# Designing an antibody Fv against a DUF2922 protein

The target was a DUF2922 domain-containing protein from Phascolarctobacterium.

Target sequence: MNVEKNLELYFKNEKGKTVTLVVKEPADGLELATVANAQKEIVAANVFTTSGGDLKEAAGASYVTKDVEPLA

Starting Fv, with heavy (HC) and light (LC) chains each numbered sequentially: VH: QVQLQQPGAELVRPGASVKLSCKASGYTDTFAYINWFKQRPDQGLEWIGRINPFSGDTHYNQKFKDKAILTVDRSSSTAYMQLSSLTSEDSAVYYCTRDPIELTPENDNEYWGQGTSVTVSS VL: DVVMTQTPLSLPVSLGDQASISCRSSQTLDDDDGDTELHWYLQKPGQSPKLLIYKVSNRASGVPDRFSGSGSGTDFTLKISRVEAEDLGVYFCSQDDYDSVTFGGGTKLEIK

Folding the sequences together gives this model.
Amino acid sequence: MNVEKNLELYFKNEKGKTVTLVVKEPADGLELATVANAQKEIVAANVFTTSGGDLKEAAGASYVTKDVEPLA
Amino acid sequence: QVQLQQPGAELVRPGASVKLSCKASGYTDTFAYINWFKQRPDQGLEWIGRINPFSGDTHYNQKFKDKAILTVDRSSSTAYMQLSSLTSEDSAVYYCTRDPIELTPENDNEYWGQGTSVTVSS
Amino acid sequence: DVVMTQTPLSLPVSLGDQASISCRSSQTLDDDDGDTELHWYLQKPGQSPKLLIYKVSNRASGVPDRFSGSGSGTDFTLKISRVEAEDLGVYFCSQDDYDSVTFGGGTKLEIK
Repeated sequence: MNVEKNLELYFKNEKGKTVTLVVKEPADGLELATVANAQKEIVAANVFTTSGGDLKEAAGASYVTKDVEPLA
Repeated sequence: QVQLQQPGAELVRPGASVKLSCKASGYTDTFAYINWFKQRPDQGLEWIGRINPFSGDTHYNQKFKDKAILTVDRSSSTAYMQLSSLTSEDSAVYYCTRDPIELTPENDNEYWGQGTSVTVSS
Repeated sequence: DVVMTQTPLSLPVSLGDQASISCRSSQTLDDDDGDTELHWYLQKPGQSPKLLIYKVSNRASGVPDRFSGSGSGTDFTLKISRVEAEDLGVYFCSQDDYDSVTFGGGTKLEIK
């Protein structure tokens, strides 16, 4: 019973490389426009720096579910 | 599988505008960039620009920023390029492409439409 | 903009020959992350371009192993170890630095 549900937010940095921010325990059923607007606000806030520069563009998002079944 | 459908030909008059379509078929794949290219027989391939269908954000080759407008209609899975103020220099084949999908490891190819031949004549 | 220069412009060959096509960029394409966005395409007559090699040396799906890419910095090479009739057409190199995509002028591979 180890199901992990995350919202992965994809961005392009100044060199065009994809950077992923992970939101744990996201709300279910978020609309695409809501997520895209939040990502644009994160870009505008300019609070993240990566090896390829600051975040420049919202590039996509996915719900990601990981089901971990321990062998022991 | 992803397929990109483009109309085969467009015949337009000088000074007019044309809106070229690029309809994607495929599922769950809403944010790979759609690129547009121009090819004339004697001038090779030129990149016009790209659009992110997730955000609607566009990147233009500066040569084309006053010529082309890229849009997307996600409800129909169709990307569009509008070319304005057409002249004979705009007569070319125009391709749309879709970048490889990084989230599916078995899909490492980019996809090309068959191209739309635009002829500008009086 | 990054200018891509291909040589030769025309490459006549006999079937079974080795072919080599050069692509030179006006500035280094290497980045600190090890991603070099240098790609090779083949356009056969009447068809759209098709990706052959991505990121210098990686063959796209379905591309035979007689095609190989190599190079770094500003100098890149596509090799075909034994040319077959299906390999004839125009080859382009390209670079993608996120802000722009530019292509070489093309190399026509043709029968002597």

However plausible they look, all structures and binding effects here were computed, not measured.

## The heavy-chain loops and target residues 57–61

The first mutant combined HC N52D, G56D and L103M. Asn52 had hydrogen-bonded to the backbone of target Ala58, Leu103 had rested on target Tyr10, and Gly56 had no steady partner. Predicted binding strength shrank relative to the starting design, which remained the reference (the best design so far). No reliable pose emerged. Added acids near target Glu57 may have hurt, but no change was isolated.

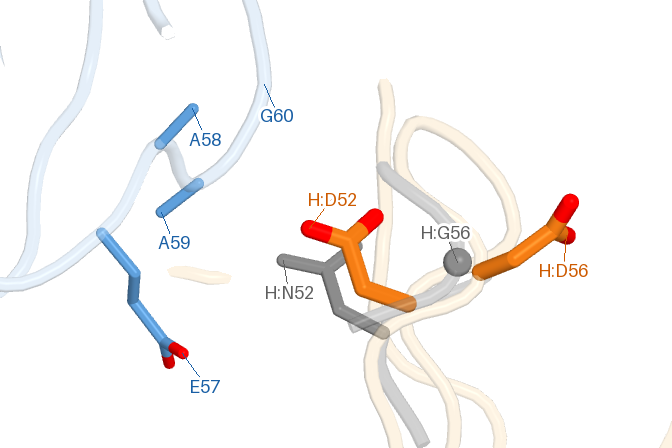
HC N52D and G56D, with old side chains gray, new ones orange, and target Glu57 through Gly60 blue. Throughout, dashed lines are the polar contacts of just the one model drawn; the text counts only contacts that most of the models share.

HC F54Y added a hydroxyl to a ring nestled among target Leu32, Ala36, Gln39 and Ala58 through Ala61. The modelled interface became neither stronger nor weaker, and the change was dropped. Tyrosine seemed tolerable, though its placement was uncertain.

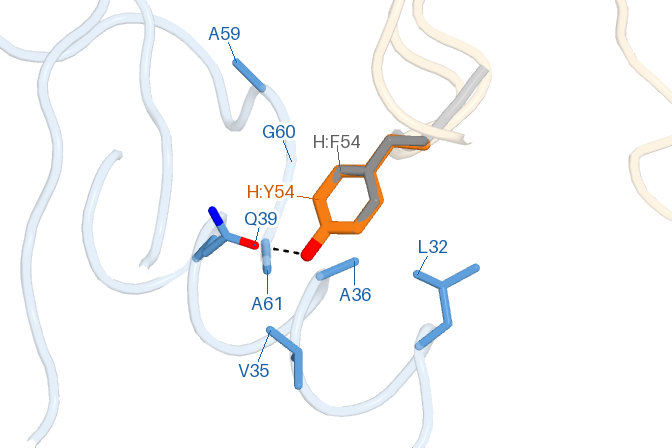
HC F54Y among target Leu32, Ala36, Gln39 and Ala61.

HC N52S shortened the side chain bonded to target Ala58's backbone. The prediction was level with the reference, so Asn52 stayed. Serine only grazed the target. HC Tyr33 traded its bond to target Glu57 for packing against target Lys12, and HC Ile101 reached target Tyr10 and Lys12, perhaps compensating.

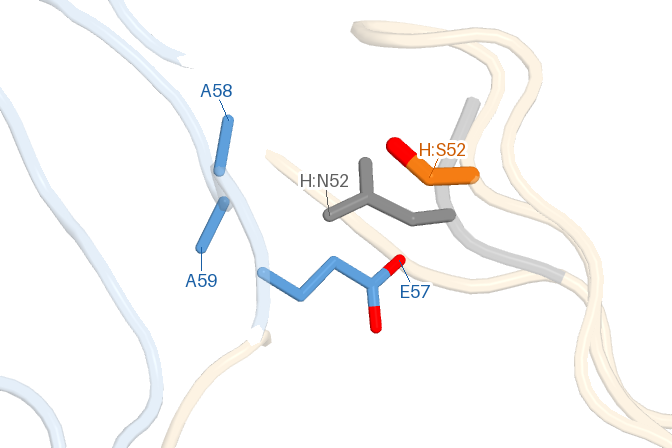
HC N52S beside target Glu57, Ala58 and Ala59.

HC F31G removed a ring that lay against target Tyr10 and Gly60. For this mutant, computed binding strength fell. Lost packing or a looser loop could have been responsible, but there was no dependable pose to inspect.

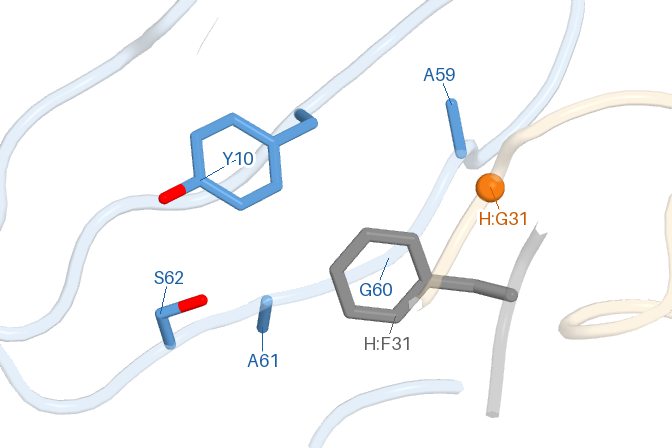
HC F31G near target Tyr10 and Gly60.

## Around target Lys56 and Glu57

HC S55L came together with LC D33Y and Y98D. Ser55 had brushed target Lys40, Glu57 and Ala58, and Asp33 had brushed target Lys17. Tyr98 had packed against target Lys12 and Gly16 and hydrogen-bonded to target Glu57. The predicted interface became weaker, and its geometry was unresolved. Tyr98 had the most to lose, making its replacement the likeliest cause.

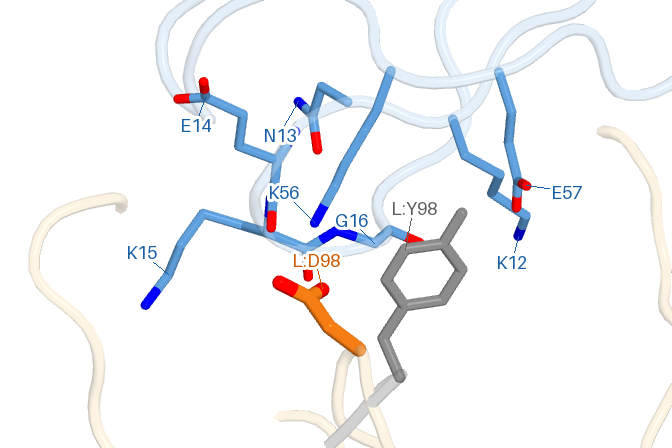
LC Y98D with target Lys12, Gly16 and Glu57.

HC H59A removed a histidine hydrogen-bonded to target Glu57. The prediction was a step back from the reference. The Fv could not be placed with confidence, but alanine may have been too small to support this part of the interface.

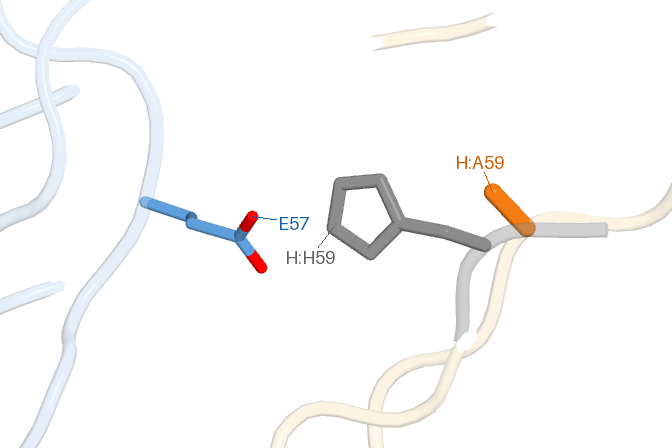
HC H59A beside target Glu57.

The next mutant joined HC F31G, G56D and E106D. Only Phe31 had held steady contacts, with target Tyr10 and Gly60. Predicted binding strength persisted, and the reference stood. Gly31 skimmed target Ala59, and neither aspartate engaged. HC Thr30, Asn52 and Phe54 gained contacts with target Ala61, Glu57 and Val35, respectively, while HC Arg74 left target Leu32. These shifts may have offset the missing ring.

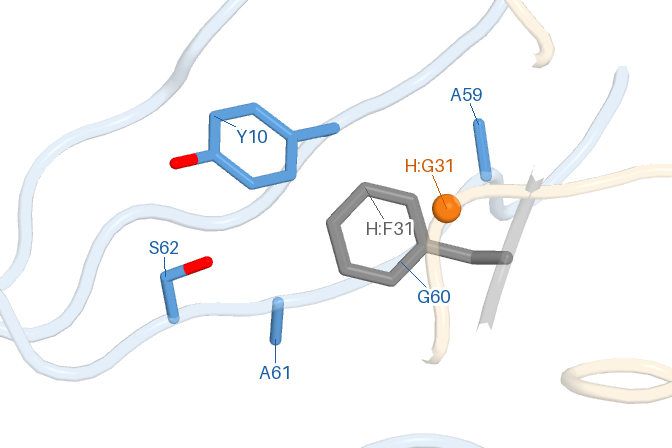
HC F31G with target Tyr10 and Ala59 through Ser62.

HC H59R replaced the histidine bonded to target Glu57 with a longer, positive side chain. The modelled interface was about as strong as before, so His59 stayed. Arginine lost that bond and sat near the like charge of target Lys56, while HC Tyr33 replaced HC Asp57 in packing against target Glu57. Bulk may have mattered more here than the particular bond.

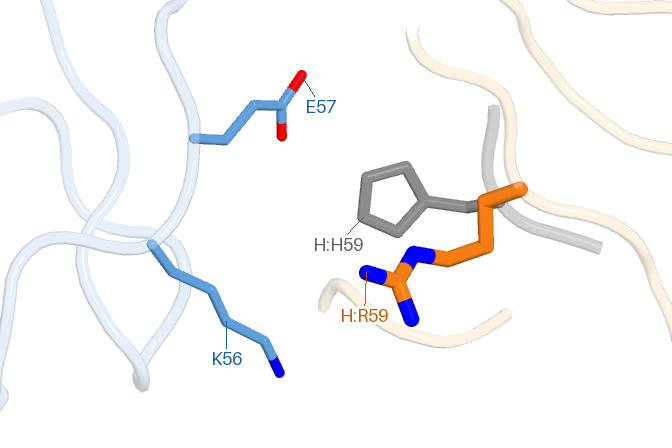
HC H59R near target Lys56 and Glu57.

HC D57F replaced an aspartate pressed against the similarly negative target Glu57. This was a predicted improvement and became the reference. Phe57 lay against target Lys56 and Glu57, probably relieving repulsion while covering their hydrocarbon stems. HC Asn52 moved its bond to target Ala59's backbone, HC Ser55 bonded to target Ala58's, and HC Tyr33 packed against target Glu57. LC Asp32 lost its salt bridge to target Lys15.

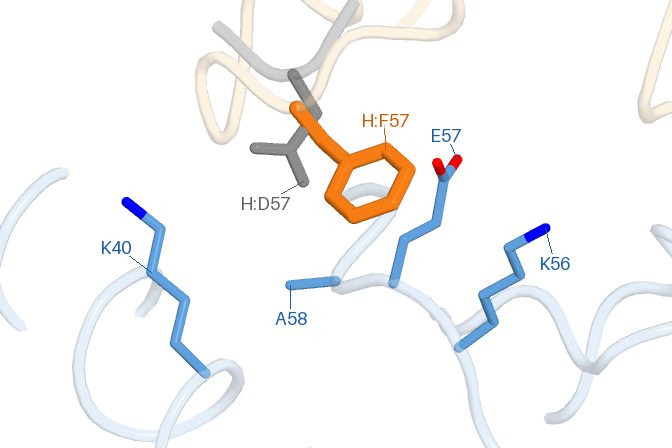
HC D57F with target Lys40, Lys56, Glu57 and Ala58.

## CDR-L3 and CDR-H2

LC Y98T shortened a residue that spanned target Lys12, Glu14, Lys15, Gly16 and Lys56 and hydrogen-bonded to target Glu57. Expected binding strength shrank sharply. No trustworthy pose resulted, but threonine presumably lacked the reach to do both jobs.

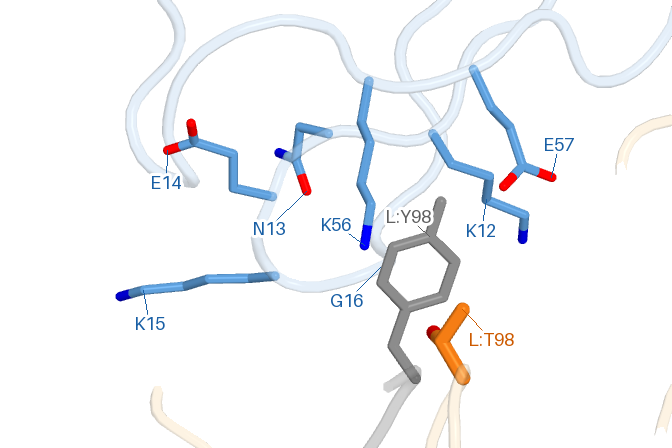
LC Y98T with target Lys12 through Gly16, Lys56 and Glu57.

HC G56D, now alone, altered a glycine with no steady target contact. The predicted interface became stronger, and the change was carried forward. Asp56 found no lasting partner either, though LC Asp32 regained its salt bridge to target Lys15 and HC Leu103 left target Tyr10. The benefit may have been indirect, through loop shape or overall charge.

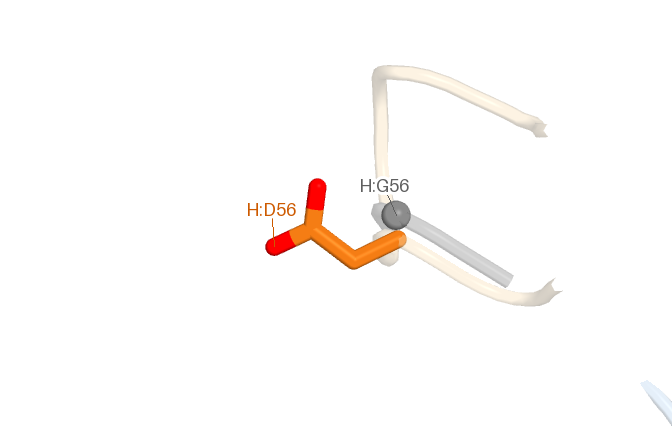
HC G56D, with no target residue close enough to draw.

LC Y98D, also alone, removed the ring lying against target Lys12, Lys15, Gly16 and Lys56, along with its bond to target Glu57. The prediction was a large regression from the reference. Aspartate touched only target Gly16. Despite the nearby lysines, negative charge was apparently no substitute for tyrosine's broad surface and hydroxyl.

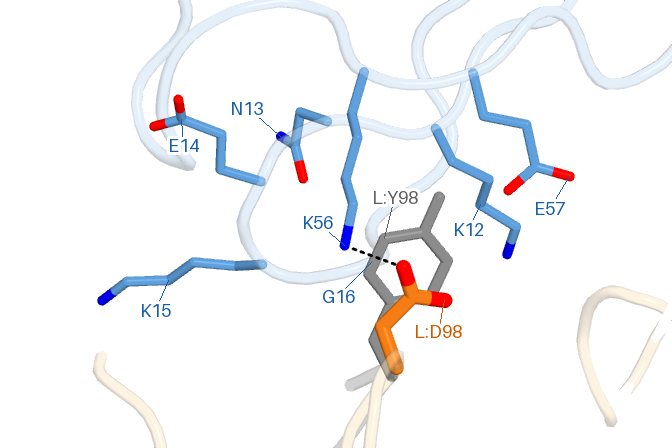
LC Y98D among target Lys12, Lys15, Gly16, Lys56 and Glu57.

HC F57G stripped away the ring covering target Lys56 and Glu57. Computed binding strength dropped steeply, and the pose became uncertain. Since glycine is uncharged, this suggested that phenylalanine offered more than relief from repulsion, probably packing or a steadier loop.

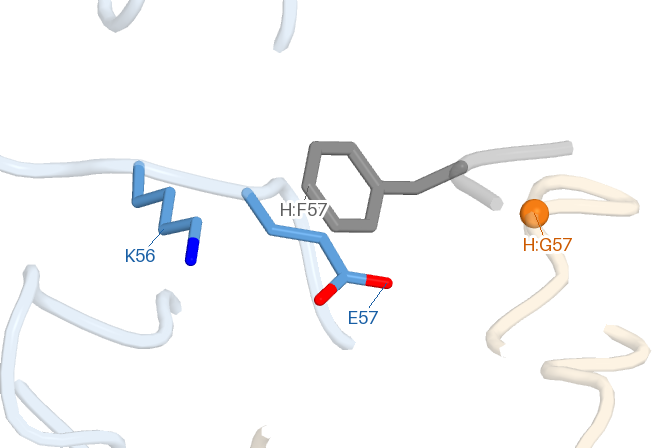
HC F57G beside target Lys56 and Glu57.

HC F54D and F57Y were combined with LC D99E. Phe54 had contacted target Ala36, Gln39 and Ala58 through Ala61, Phe57 had covered target Lys56 and Glu57, and Asp99 had formed a salt bridge with target Lys56. The modelled interface became weaker. Tyr57 kept its packing, but Asp54 retained only target Ala36, and Glu99 disengaged. HC Phe31 shifted, and HC Asn52 and Ser55 lost hydrogen bonds. Putting a charge on a largely nonpolar patch was a plausible cause, as was losing the salt bridge.

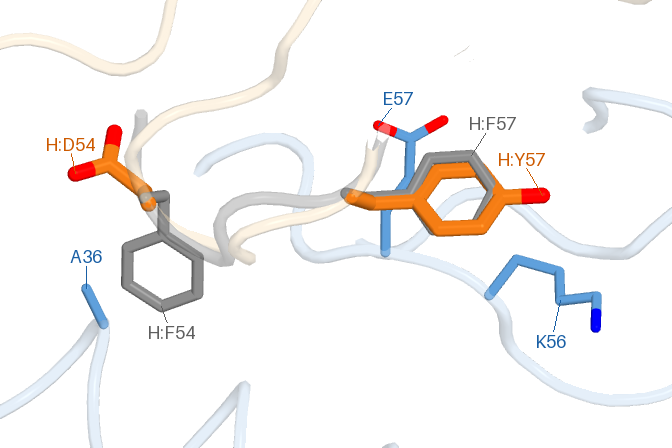
HC F54D and F57Y near target Ala36, Lys56 and Glu57, with the old binder laid onto the new pose.

HC F57Y by itself added a hydroxyl to the ring on target Lys56 and Glu57. The prediction showed essentially no change from the reference, which kept Phe57. Tyrosine covered the same residues, suggesting that either ring served, although the salt bridge between LC Asp32 and target Lys15 disappeared.

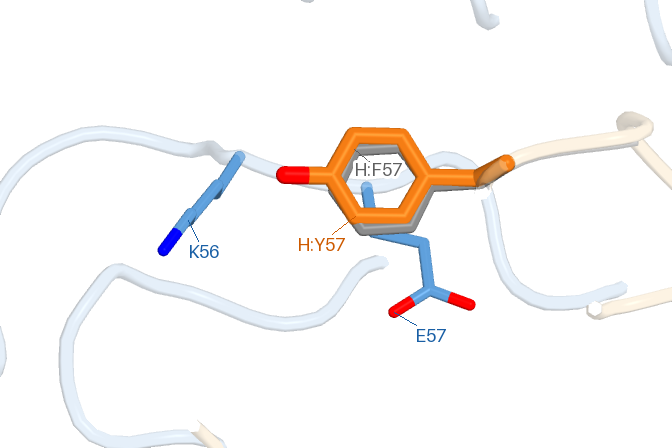
HC F57Y beside target Lys56 and Glu57.

## The outer loops and CDR-H2

HC L103Y and D108N, with LC V56A, changed residues that had no steady target contact in the reference. Predicted binding strength grew, and all three were kept. The new side chains also made no lasting contact, while LC Asp31 gained packing against target Lys17. The contacts did not reveal which change helped.

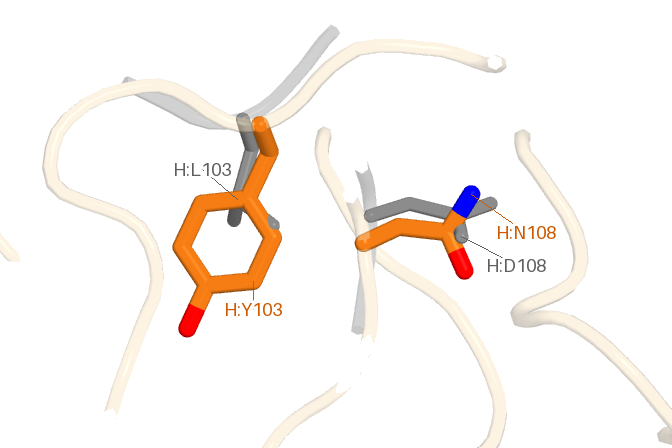
HC L103Y and D108N, with no target residue close enough to draw.

HC D29F put a ring in place of an aspartate that lacked a steady target partner. The computed interface became stronger, making this mutant the reference. Phe29 did not settle on the target either. HC Ile101's backbone gained a hydrogen bond to target Lys12, while HC Phe31 left target Tyr10, Gly60 and Ala61. The loops may have rearranged, but the contacts did not clearly explain the gain.

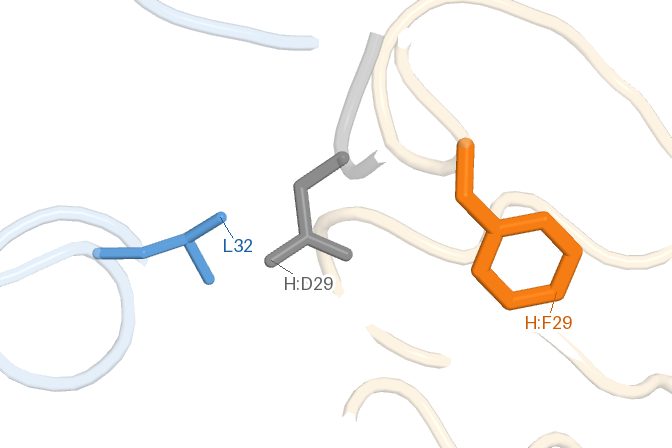
HC D29F near target Leu32.

HC F57E swapped the ring on target Lys56 and Glu57 for an acid. The prediction fell far behind the reference. The glutamate touched only target Glu57, HC Phe54 lost target Ala58, and LC Tyr98 lost target Lys15. As with the original aspartate, reduced packing and neighboring negative charges were the likely problems.

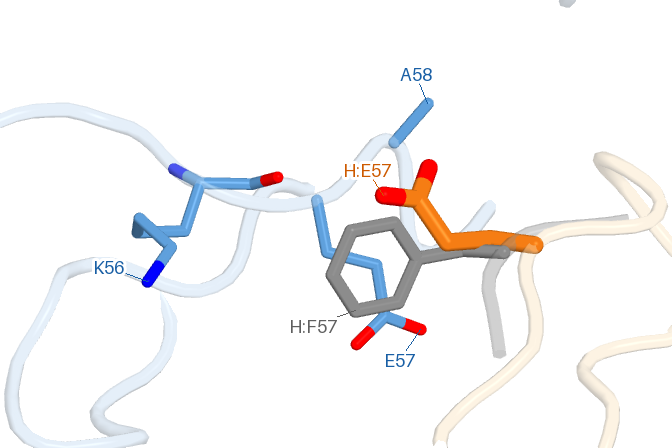
HC F57E with target Lys56, Glu57 and Ala58.

## What this target wants from a binder

The best design carried HC D29F, G56D, D57F, L103Y and D108N, plus LC V56A. It was predicted to bind far better than the start, with a confidently modelled interface.

Final sequence: VH: QVQLQQPGAELVRPGASVKLSCKASGYTFTFAYINWFKQRPDQGLEWIGRINPFSDFTHYNQKFKDKAILTVDRSSSTAYMQLSSLTSEDSAVYYCTRDPIEYTPENNNEYWGQGTSVTVSS VL: DVVMTQTPLSLPVSLGDQASISCRSSQTLDDDDGDTELHWYLQKPGQSPKLLIYKASNRASGVPDRFSGSGSGTDFTLKISRVEAEDLGVYFCSQDDYDSVTFGGGTKLEIK

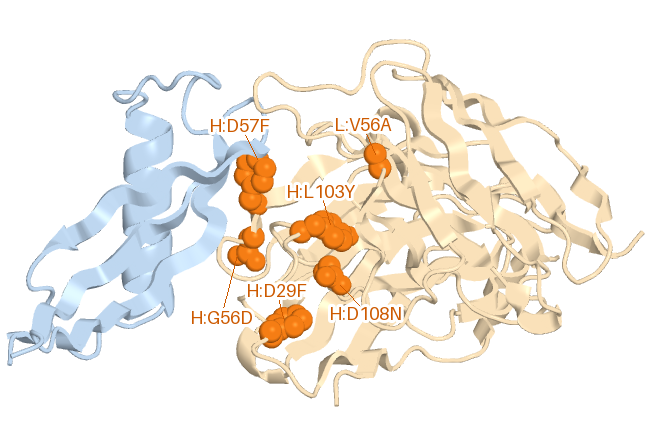
The final complex, with the target pale blue, the binder pale orange and changed side chains as orange spheres.

The predictions most clearly favored two aromatic residues: phenylalanine or tyrosine at HC 57, covering target Lys56 and Glu57, and tyrosine at LC 98, lying along target Lys12, Lys15 and Gly16 while bonding to target Glu57. Less directly, they supported a ring at HC 54, between the target's helix and strand. They also preferred histidine or arginine to alanine at HC 59, and accepted asparagine or serine at HC 52.

Polar contacts completed the favored model. HC Tyr33 and Asn52 bonded to target Glu57, and HC Asn52 and Ser55 to the adjoining target backbone. LC Asp31, Asp32, Asp35 and Asp99 formed salt bridges with target Lys15, Lys17 and Lys56.

The predictions disfavored small or acidic residues at HC 57 and LC 98, and possibly acids at HC 52 and 54. That caution depended on position: aspartate was favored at HC 56, which made no steady contact, but disfavored one residue along, where it faced target Glu57.